The surface this antibody covered was a short run of helix, loop and helix on an HTH cro/C1-type domain-containing protein from Paenibacillus. Isoleucine, leucine and alanine side chains lay there among several lysines and an aspartate, giving the patch both oily and charged character.

The target sequence was: MQKRRIIKSNLKELLIKNGIDQKALHKLTNVREATIGEMAKDENKTFSRESINAIIKALDIKSIEELISIVEESEDKNS

The starting binder was an antibody Fv, made of heavy-chain and light-chain variable domains: VH: QVQLVQSGAEVKKPGSSVKVSCKASGYTSTDYLMHWVRQAPGQGLEWIGYIILHNGVTEYNQKFKDKATITADESTNTAYMELSSLRSEDTAVYYCARLKIDDNYWGQGTLVTVSS VL: DIQMTQSPSTLSASVGDRVTITCSASSSLSYIHWYQQKPGKAPKLLIYTTSNLQSGVPARFSGSGSGTEFTLTISSLQPDDFATYYCHQSQSSPYTFGQGTKVEVK

Predicted structure:
Amino acid sequence: MQKRRIIKSNLKELLIKNGIDQKALHKLTNVREATIGEMAKDENKTFSRESINAIIKALDIKSIEELISIVEESEDKNS
Amino acid sequence: QVQLVQSGAEVKKPGSSVKVSCKASGYTSTDYLMHWVRQAPGQGLEWIGYIILHNGVTEYNQKFKDKATITADESTNTAYMELSSLRSEDTAVYYCARLKIDDNYWGQGTLVTVSS
Amino acid sequence: DIQMTQSPSTLSASVGDRVTITCSASSSLSYIHWYQQKPGKAPKLLIYTTSNLQSGVPARFSGSGSGTEFTLTISSLQPDDFATYYCHQSQSSPYTFGQGTKVEVK
């Protein structure tokens, strides 16, 4: 049985790794706190180019996989 | 390797001010955040705030908002914290720190003693 | 503000003892960190994200917990482990530390 592949936002893990909270990332990027909050919960329905570019710059991200990855969907997270 | 070197101990009178420095060396990029943490004698750790060295943006613990002013000089990779209107209860060791998981470093601490 | 309360405040122990320190948060937290501090020295990160050992930390240290209750355990206390331990949250500003637990020679 083949499991579906979906995207995952890794923003929560990046915040922890970088020792910053959502408010600090807002101050670094001017991305709205609501957007950051949704991305940190992996609940955002869209990724805007402007927000992604700002976060990449602020966190010195070299590969998109650091921010957005492909994972296999689990049974209790079908969305 | 990364080092955070703080300015030396200070003895100050009540009502005066003091400016503590924290220079990061052995590191080619500015940290996103430099934190300040204090420890009064025989007491625990209290977070004061941080500065983003690259752009000077700060966040403060509201408890210290009217006591501490955090600044930075990106060109020398140095953060500063000025304490104003010093009182005896401001006597403490003041640490600067980088608090990333893979980059967790603390300065040696600066003892500020306030006495008449 | 999220208050972090450690128990006990002071713990007398002998080499070889199992030591358990608890940290209670006033609000639910996804994770905490543990720091070790020896007299005259800056704190050192010991355990990050509740249960992960920092590089160079001996395997006798472990962390666990979730929600509002977290623990640090030293399975067999060594002479180098007499120190003060702090839990710490960096999830919500102002960032806060527990009041500390001093582990001292019995």

Every structure and outcome here was computed, and none was measured. Residues are numbered sequentially along each chain, not by an antibody numbering scheme. Each round tested a mutation against the parent, meaning the best design up to that point.

At the outset, the heavy chain lay against the target's Ile16, Asn18, Ile20, Lys23, Ala24, Lys27 and Leu28, while the light chain met Ile16 and Asp21.

The first round changed light-chain tyrosine 95 to leucine, in CDR-L3. This variant was predicted to associate with the target far less readily than the parent, and was dropped. Tyr95 had rested against the target's Asp21 and hydrogen-bonded to it, whereas the leucine variant had no reliable pose. Leucine offers a carboxylate no hydrogen bond, which may explain the loss, though the missing ring could also have mattered.

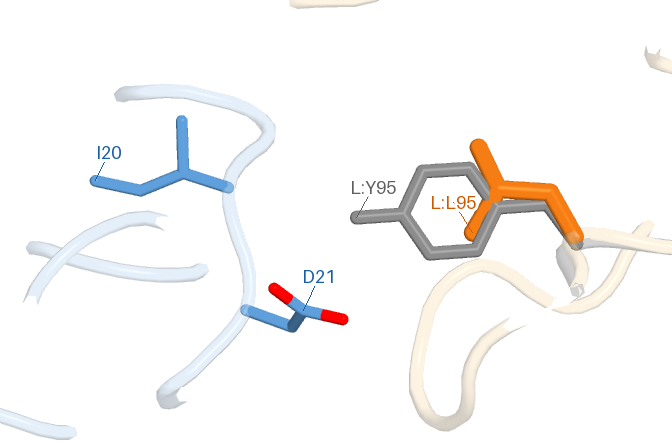
Light-chain tyrosine 95 to leucine, overlaid on the parent's pose near target Ile20 and Asp21, with the old side chain gray, the new one orange and target residues blue. Throughout, dashed lines are the polar contacts of just the one model drawn; the text follows the consensus of the predictions, so the two can differ.

In the same loop, light-chain serine 92 to methionine came next. Predicted affinity held about steady, so the serine stayed. It had only grazed the target's Asp21, and methionine found no lasting contact. A longer side chain apparently had little to work with here.

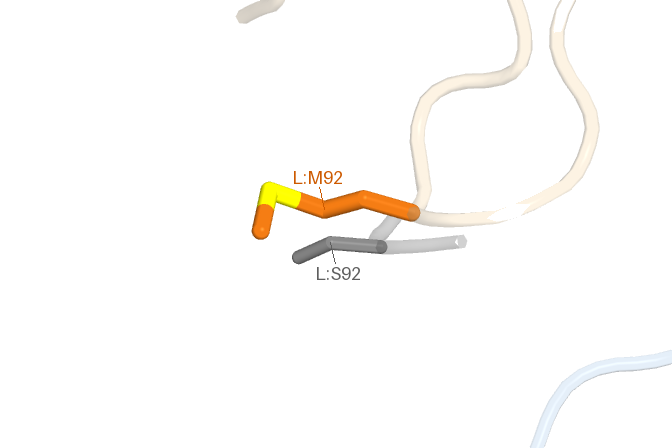
Light-chain serine 92 to methionine, with no target residue near enough to draw.

Heavy-chain aspartate 31 to tyrosine, in CDR-H1, was a keeper: the variant was predicted to bind better and became the parent. The aspartate had made no consistent contact. Tyrosine reached a helix later in the target's sequence, lying against Lys57 and Ala58 and hydrogen-bonding to Lys57. It probably suited the spot because lysine has a long hydrocarbon stem and a polar tip, and a ring bearing a hydroxyl can partner both.

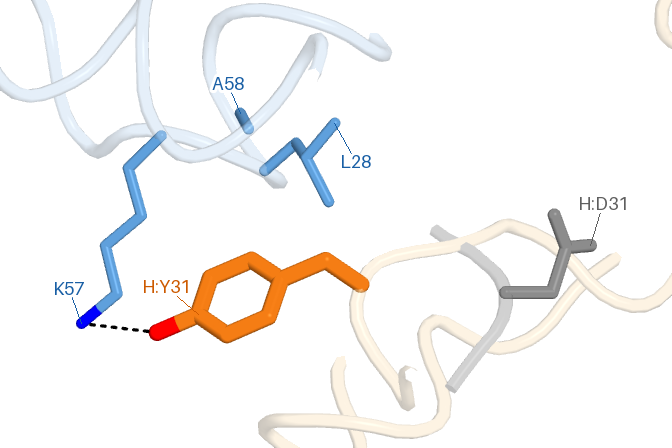
Heavy-chain aspartate 31 to tyrosine near target Leu28, Lys57 and Ala58, with the old binder overlaid on the new pose.

With heavy-chain valine 57 to alanine, in CDR-H2, modelled engagement of the target strengthened, and the mutation was carried forward. Valine and alanine both sat against the target's Lys27, so the contacts do not explain the gain. A smaller side chain may simply have let the loop settle more comfortably.

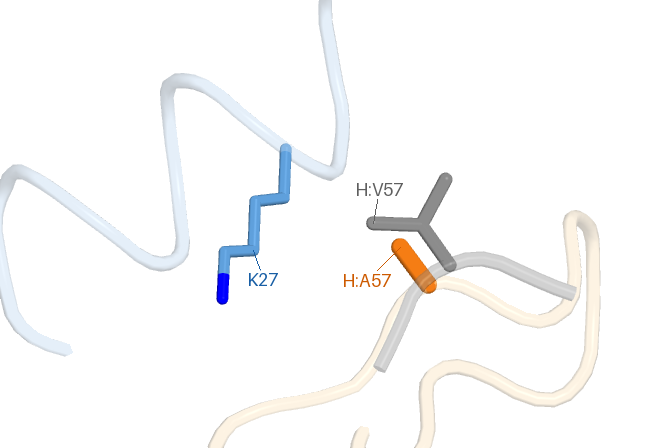
Heavy-chain valine 57 to alanine beside target Lys27.

The next round took heavy-chain tyrosine 31 to lysine. The variant was expected to associate less readily than the parent, which kept its tyrosine. The packing and hydrogen bond with the target's Lys57 gave way to a positive charge close to that lysine's own. Repulsion likely contributed, but the original, negative aspartate had also trailed tyrosine, suggesting that this position needed real contact more than a particular charge.

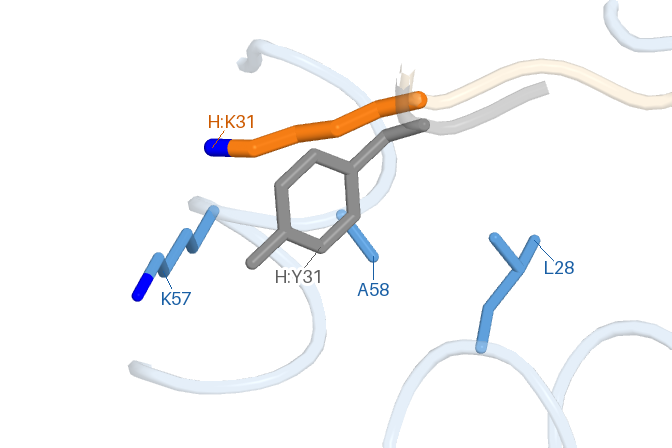
Heavy-chain tyrosine 31 to lysine near target Leu28, Lys57 and Ala58.

For heavy-chain isoleucine 101 to leucine, in CDR-H3, computed affinity was essentially unchanged, and isoleucine was retained. Both residues nestled against the target's Ile16 and Lys17, and both formed a backbone-to-backbone hydrogen bond with Lys17. That bond does not involve the side chain, and the packing seemed to accept either of these similarly sized hydrophobic shapes.

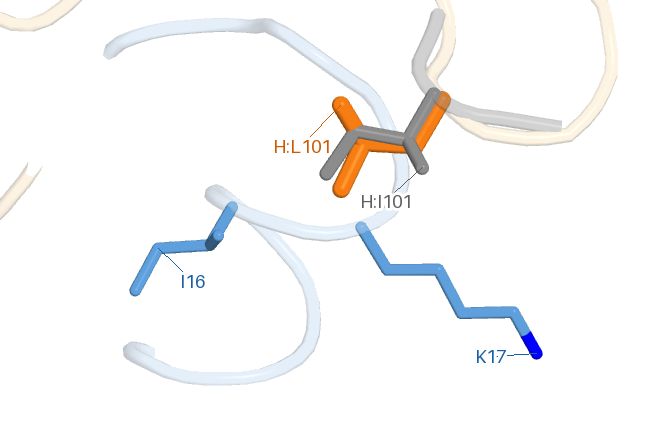
Heavy-chain isoleucine 101 to leucine beside target Ile16 and Lys17.

Heavy-chain tyrosine 50 to phenylalanine, in CDR-H2, was one to drop, with weaker predicted binding. The ring still covered the target's Ala24, but heavy-chain Ala57 lost its contact with target Lys27. Only a hydroxyl had been removed, and it had shown no hydrogen bond to the target. It may have helped position the surrounding loop, although the contacts leave that open.

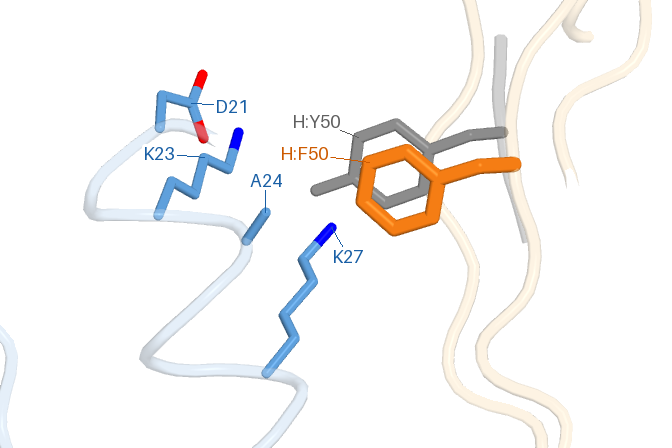
Heavy-chain tyrosine 50 to phenylalanine near target Asp21, Lys23, Ala24 and Lys27.

After heavy-chain isoleucine 52 to tyrosine, also in CDR-H2, predicted engagement waned, and the parent stood. Isoleucine had leaned on the target's Lys27 and Leu28. Tyrosine kept Leu28, reached Ala58 and hydrogen-bonded to the backbone of Lys57, but its neighbours paid a price. Heavy-chain Tyr31 lost its hydrogen bond to target Lys57, while heavy-chain Asn55 and Ala57 lost their respective hydrogen bond and packing with target Lys27.

Heavy-chain Glu59 also came close to the like-charged target Asp21. Fresh contacts from heavy-chain Tyr31 to target Asp60, and from heavy-chain His54 to target Lys57, evidently did not compensate. The bulky ring seems to have shifted the whole fit.

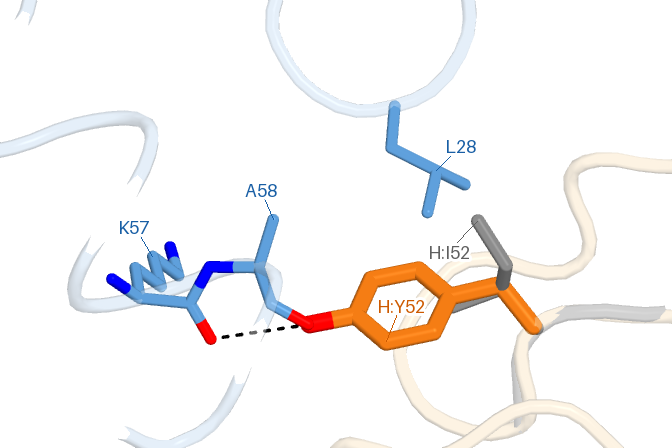
Heavy-chain isoleucine 52 to tyrosine near target Leu28, Lys57 and Ala58, with the old binder overlaid on the new pose.

Changing heavy-chain leucine 33 to lysine, in CDR-H1, gave a variant predicted to associate far less readily, and it was discarded. Leu33 had lain against the target's Ile20 and Leu28, and with lysine the complex could not be placed with confidence. Pressing a charge against such oily side chains would strip away its water and offer little in return, a plausible reason for so large a loss.

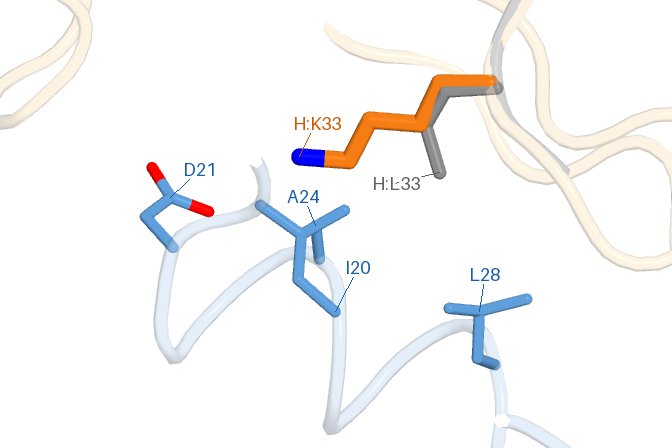
Heavy-chain leucine 33 to lysine, overlaid on the parent's pose near target Ile20, Asp21, Ala24 and Leu28.

With heavy-chain isoleucine 52 to valine, modelled affinity stayed about level, and the parent was unchanged. Valine preserved the contacts with the target's Lys27 and Leu28. Elsewhere, heavy-chain Tyr50 picked up target Lys27, and heavy-chain His54 met target Leu28 and hydrogen-bonded to its backbone, while heavy-chain Ile101 let go of target Ile16. Taken with the tyrosine result, this suggested room for a compact branched side chain but not a large ring.

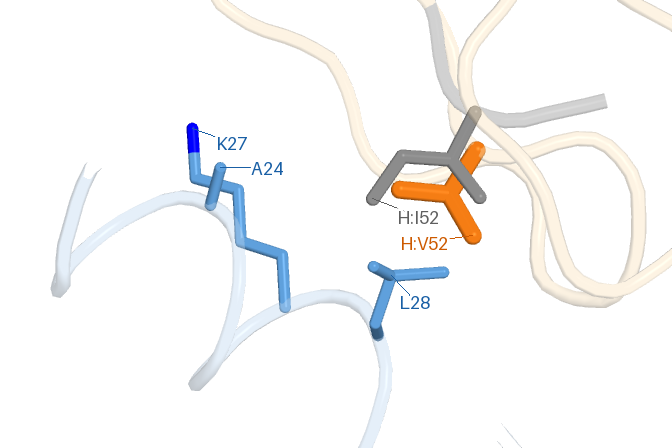
Heavy-chain isoleucine 52 to valine near target Ala24, Lys27 and Leu28.

Heavy-chain tyrosine 50 to lysine was dropped, as its predicted binding was much worse. The parent's ring had rested on the target's Ala24, but this variant yielded no trustworthy pose. Lysine would trade that flat surface for a flexible, positive side chain near the target's Lys23 and Lys27. Since phenylalanine had cost less, the ring and its hydroxyl each appeared to contribute.

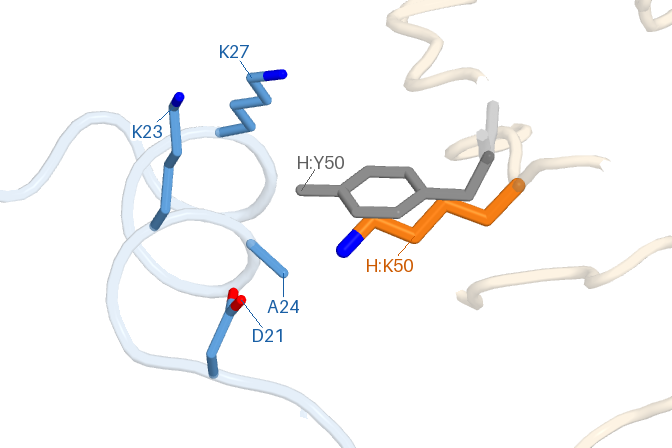
Heavy-chain tyrosine 50 to lysine near target Asp21, Lys23, Ala24 and Lys27.

Following heavy-chain leucine 99 to tyrosine, in CDR-H3, computed engagement persisted much as before, and leucine remained. Either residue merely brushed the target's Gly19. Glycine has no side chain to pack against, and the added bulk apparently found nothing else to touch.

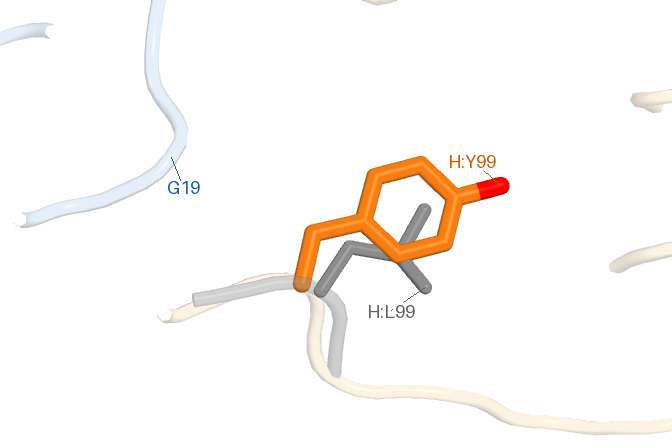
Heavy-chain leucine 99 to tyrosine near target Gly19.

Light-chain threonine 49 to arginine, in CDR-L2, was expected to make the antibody associate less readily, and was set aside. Threonine had hardly reached the target's Ile16, whereas arginine lay against it, so more contact did not bring a better prediction. Placing a charge beside a hydrophobic residue, with the target's Lys17 nearby, may have been the cost, but the contacts alone do not settle it.

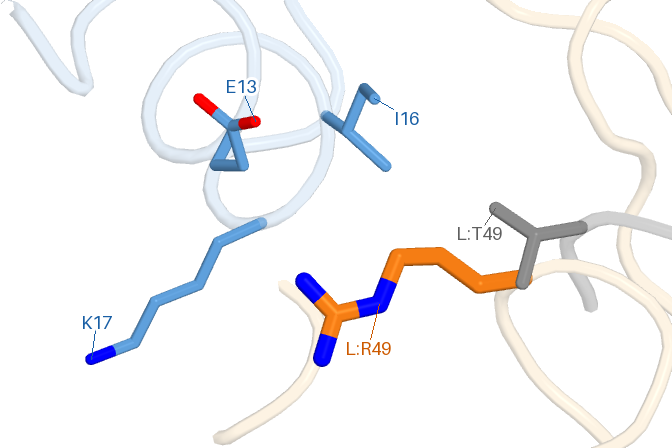
Light-chain threonine 49 to arginine near target Glu13, Ile16 and Lys17.

For heavy-chain glutamate 59 to glutamine, in CDR-H2, predicted affinity held roughly steady, and the parent kept its glutamate. Salt bridges to the target's Lys23 and Lys27 were replaced by a hydrogen bond to Lys27. Salt bridges near a protein's surface compete with water and often contribute less than they appear to, which may be why a neutral partner served about as well.

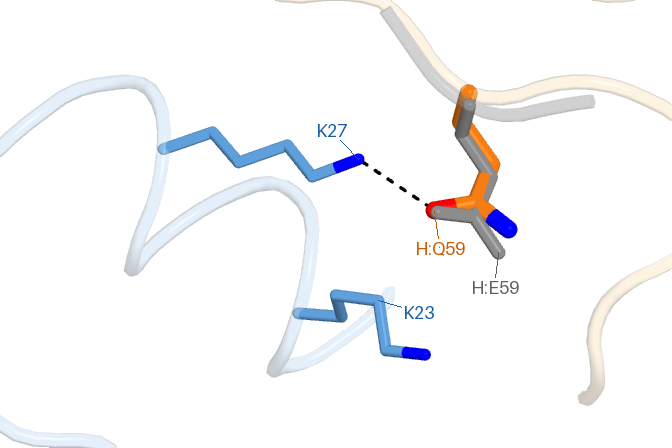
Heavy-chain glutamate 59 to glutamine beside target Lys23 and Lys27.

Heavy-chain glutamate 59 to arginine was rejected, being predicted to bind worse. Arginine formed a salt bridge with the target's Asp21 and lay along Lys23 and Lys27, but it gave up the bridges to those lysines and brought positive charge close to Lys23. The backbone hydrogen bond from heavy-chain Thr58 to target Lys27 disappeared too. As glutamine had been tolerated, repulsion or extra bulk seemed a likelier cause than the loss of negative charge.

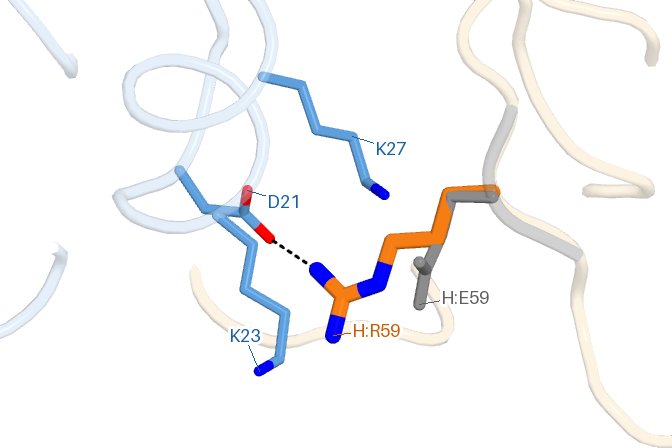
Heavy-chain glutamate 59 to arginine near target Asp21, Lys23 and Lys27.

With heavy-chain asparagine 55 to arginine, in the same loop, modelled engagement weakened, so asparagine stayed. Its short amide had hydrogen-bonded to the backbone of the target's Lys27, while arginine made no stable contact. Backbone atoms have little freedom to move toward a partner, so the length of the side chain probably mattered.

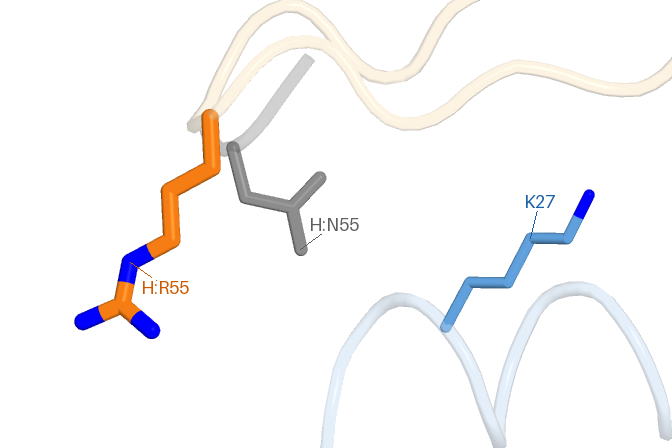
Heavy-chain asparagine 55 to arginine near target Lys27.

Light-chain serine 90 to glutamine, in CDR-L3, gave a variant predicted to associate more readily than the parent, and it was adopted. Serine had only skimmed the target's Asp21. Glutamine settled against Gly19 in the target's loop and hydrogen-bonded to its backbone. Glycine leaves its backbone unusually accessible, and the longer amide side chain apparently had the reach to use it.

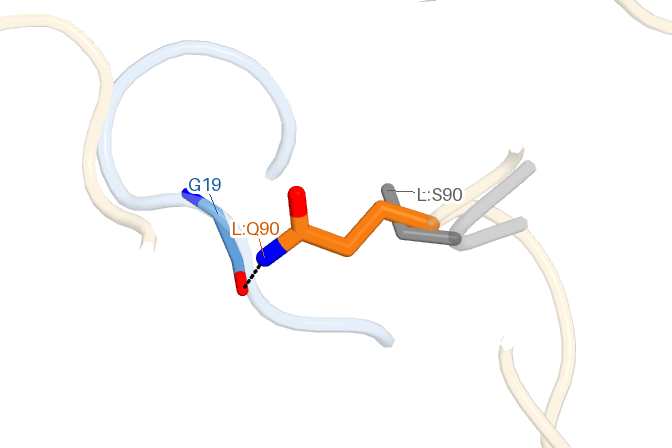
Light-chain serine 90 to glutamine beside target Gly19.

That variant was the best design of the run. It combined heavy-chain aspartate 31 to tyrosine, heavy-chain valine 57 to alanine and light-chain serine 90 to glutamine. It was predicted to bind far better than the starting antibody, although confidence in its modelled interface was only moderate.

The final sequence was: VH: QVQLVQSGAEVKKPGSSVKVSCKASGYTSTYYLMHWVRQAPGQGLEWIGYIILHNGATEYNQKFKDKATITADESTNTAYMELSSLRSEDTAVYYCARLKIDDNYWGQGTLVTVSS VL: DIQMTQSPSTLSASVGDRVTITCSASSSLSYIHWYQQKPGKAPKLLIYTTSNLQSGVPARFSGSGSGTEFTLTISSLQPDDFATYYCHQQQSSPYTFGQGTKVEVK

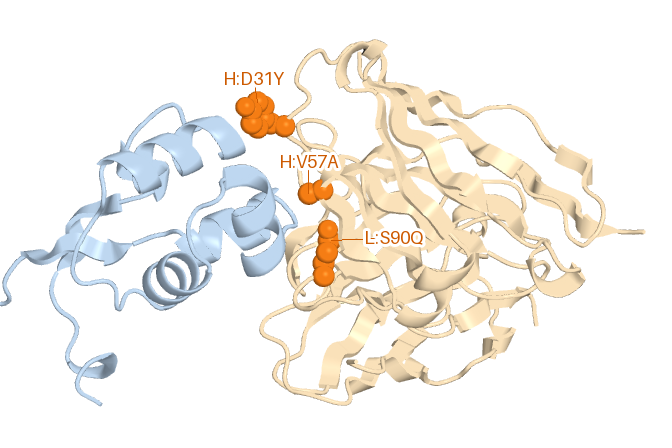
The whole final complex, with the target pale blue, the binder pale orange and the side chains that differ from the start shown as orange spheres.

Against this target, the predictions favored an interface built on heavy-chain Leu33 over the target's Ile20 and Leu28, heavy-chain Tyr50 over Ala24, and light-chain Tyr95 at Asp21. The first appeared to need hydrophobic character, and the others a ring with a hydroxyl. Around them, the models preferred a compact branched residue at heavy-chain 52 and a small alanine at heavy-chain 57, and accepted isoleucine or leucine at heavy-chain 101.

The favored polar contacts came from side chains of suitable reach: heavy-chain Tyr31 to the target's Lys57, heavy-chain Asn55 to the backbone of Lys27, and light-chain Gln90 to the backbone of Gly19. Heavy-chain 59 could be glutamate or glutamine, while extra bulk at heavy-chain 99 or light-chain 92 brought no predicted benefit. The things to avoid were a large ring at heavy-chain 52 and added positive charge facing this lysine-rich surface, where every lysine or arginine introduced lowered predicted binding.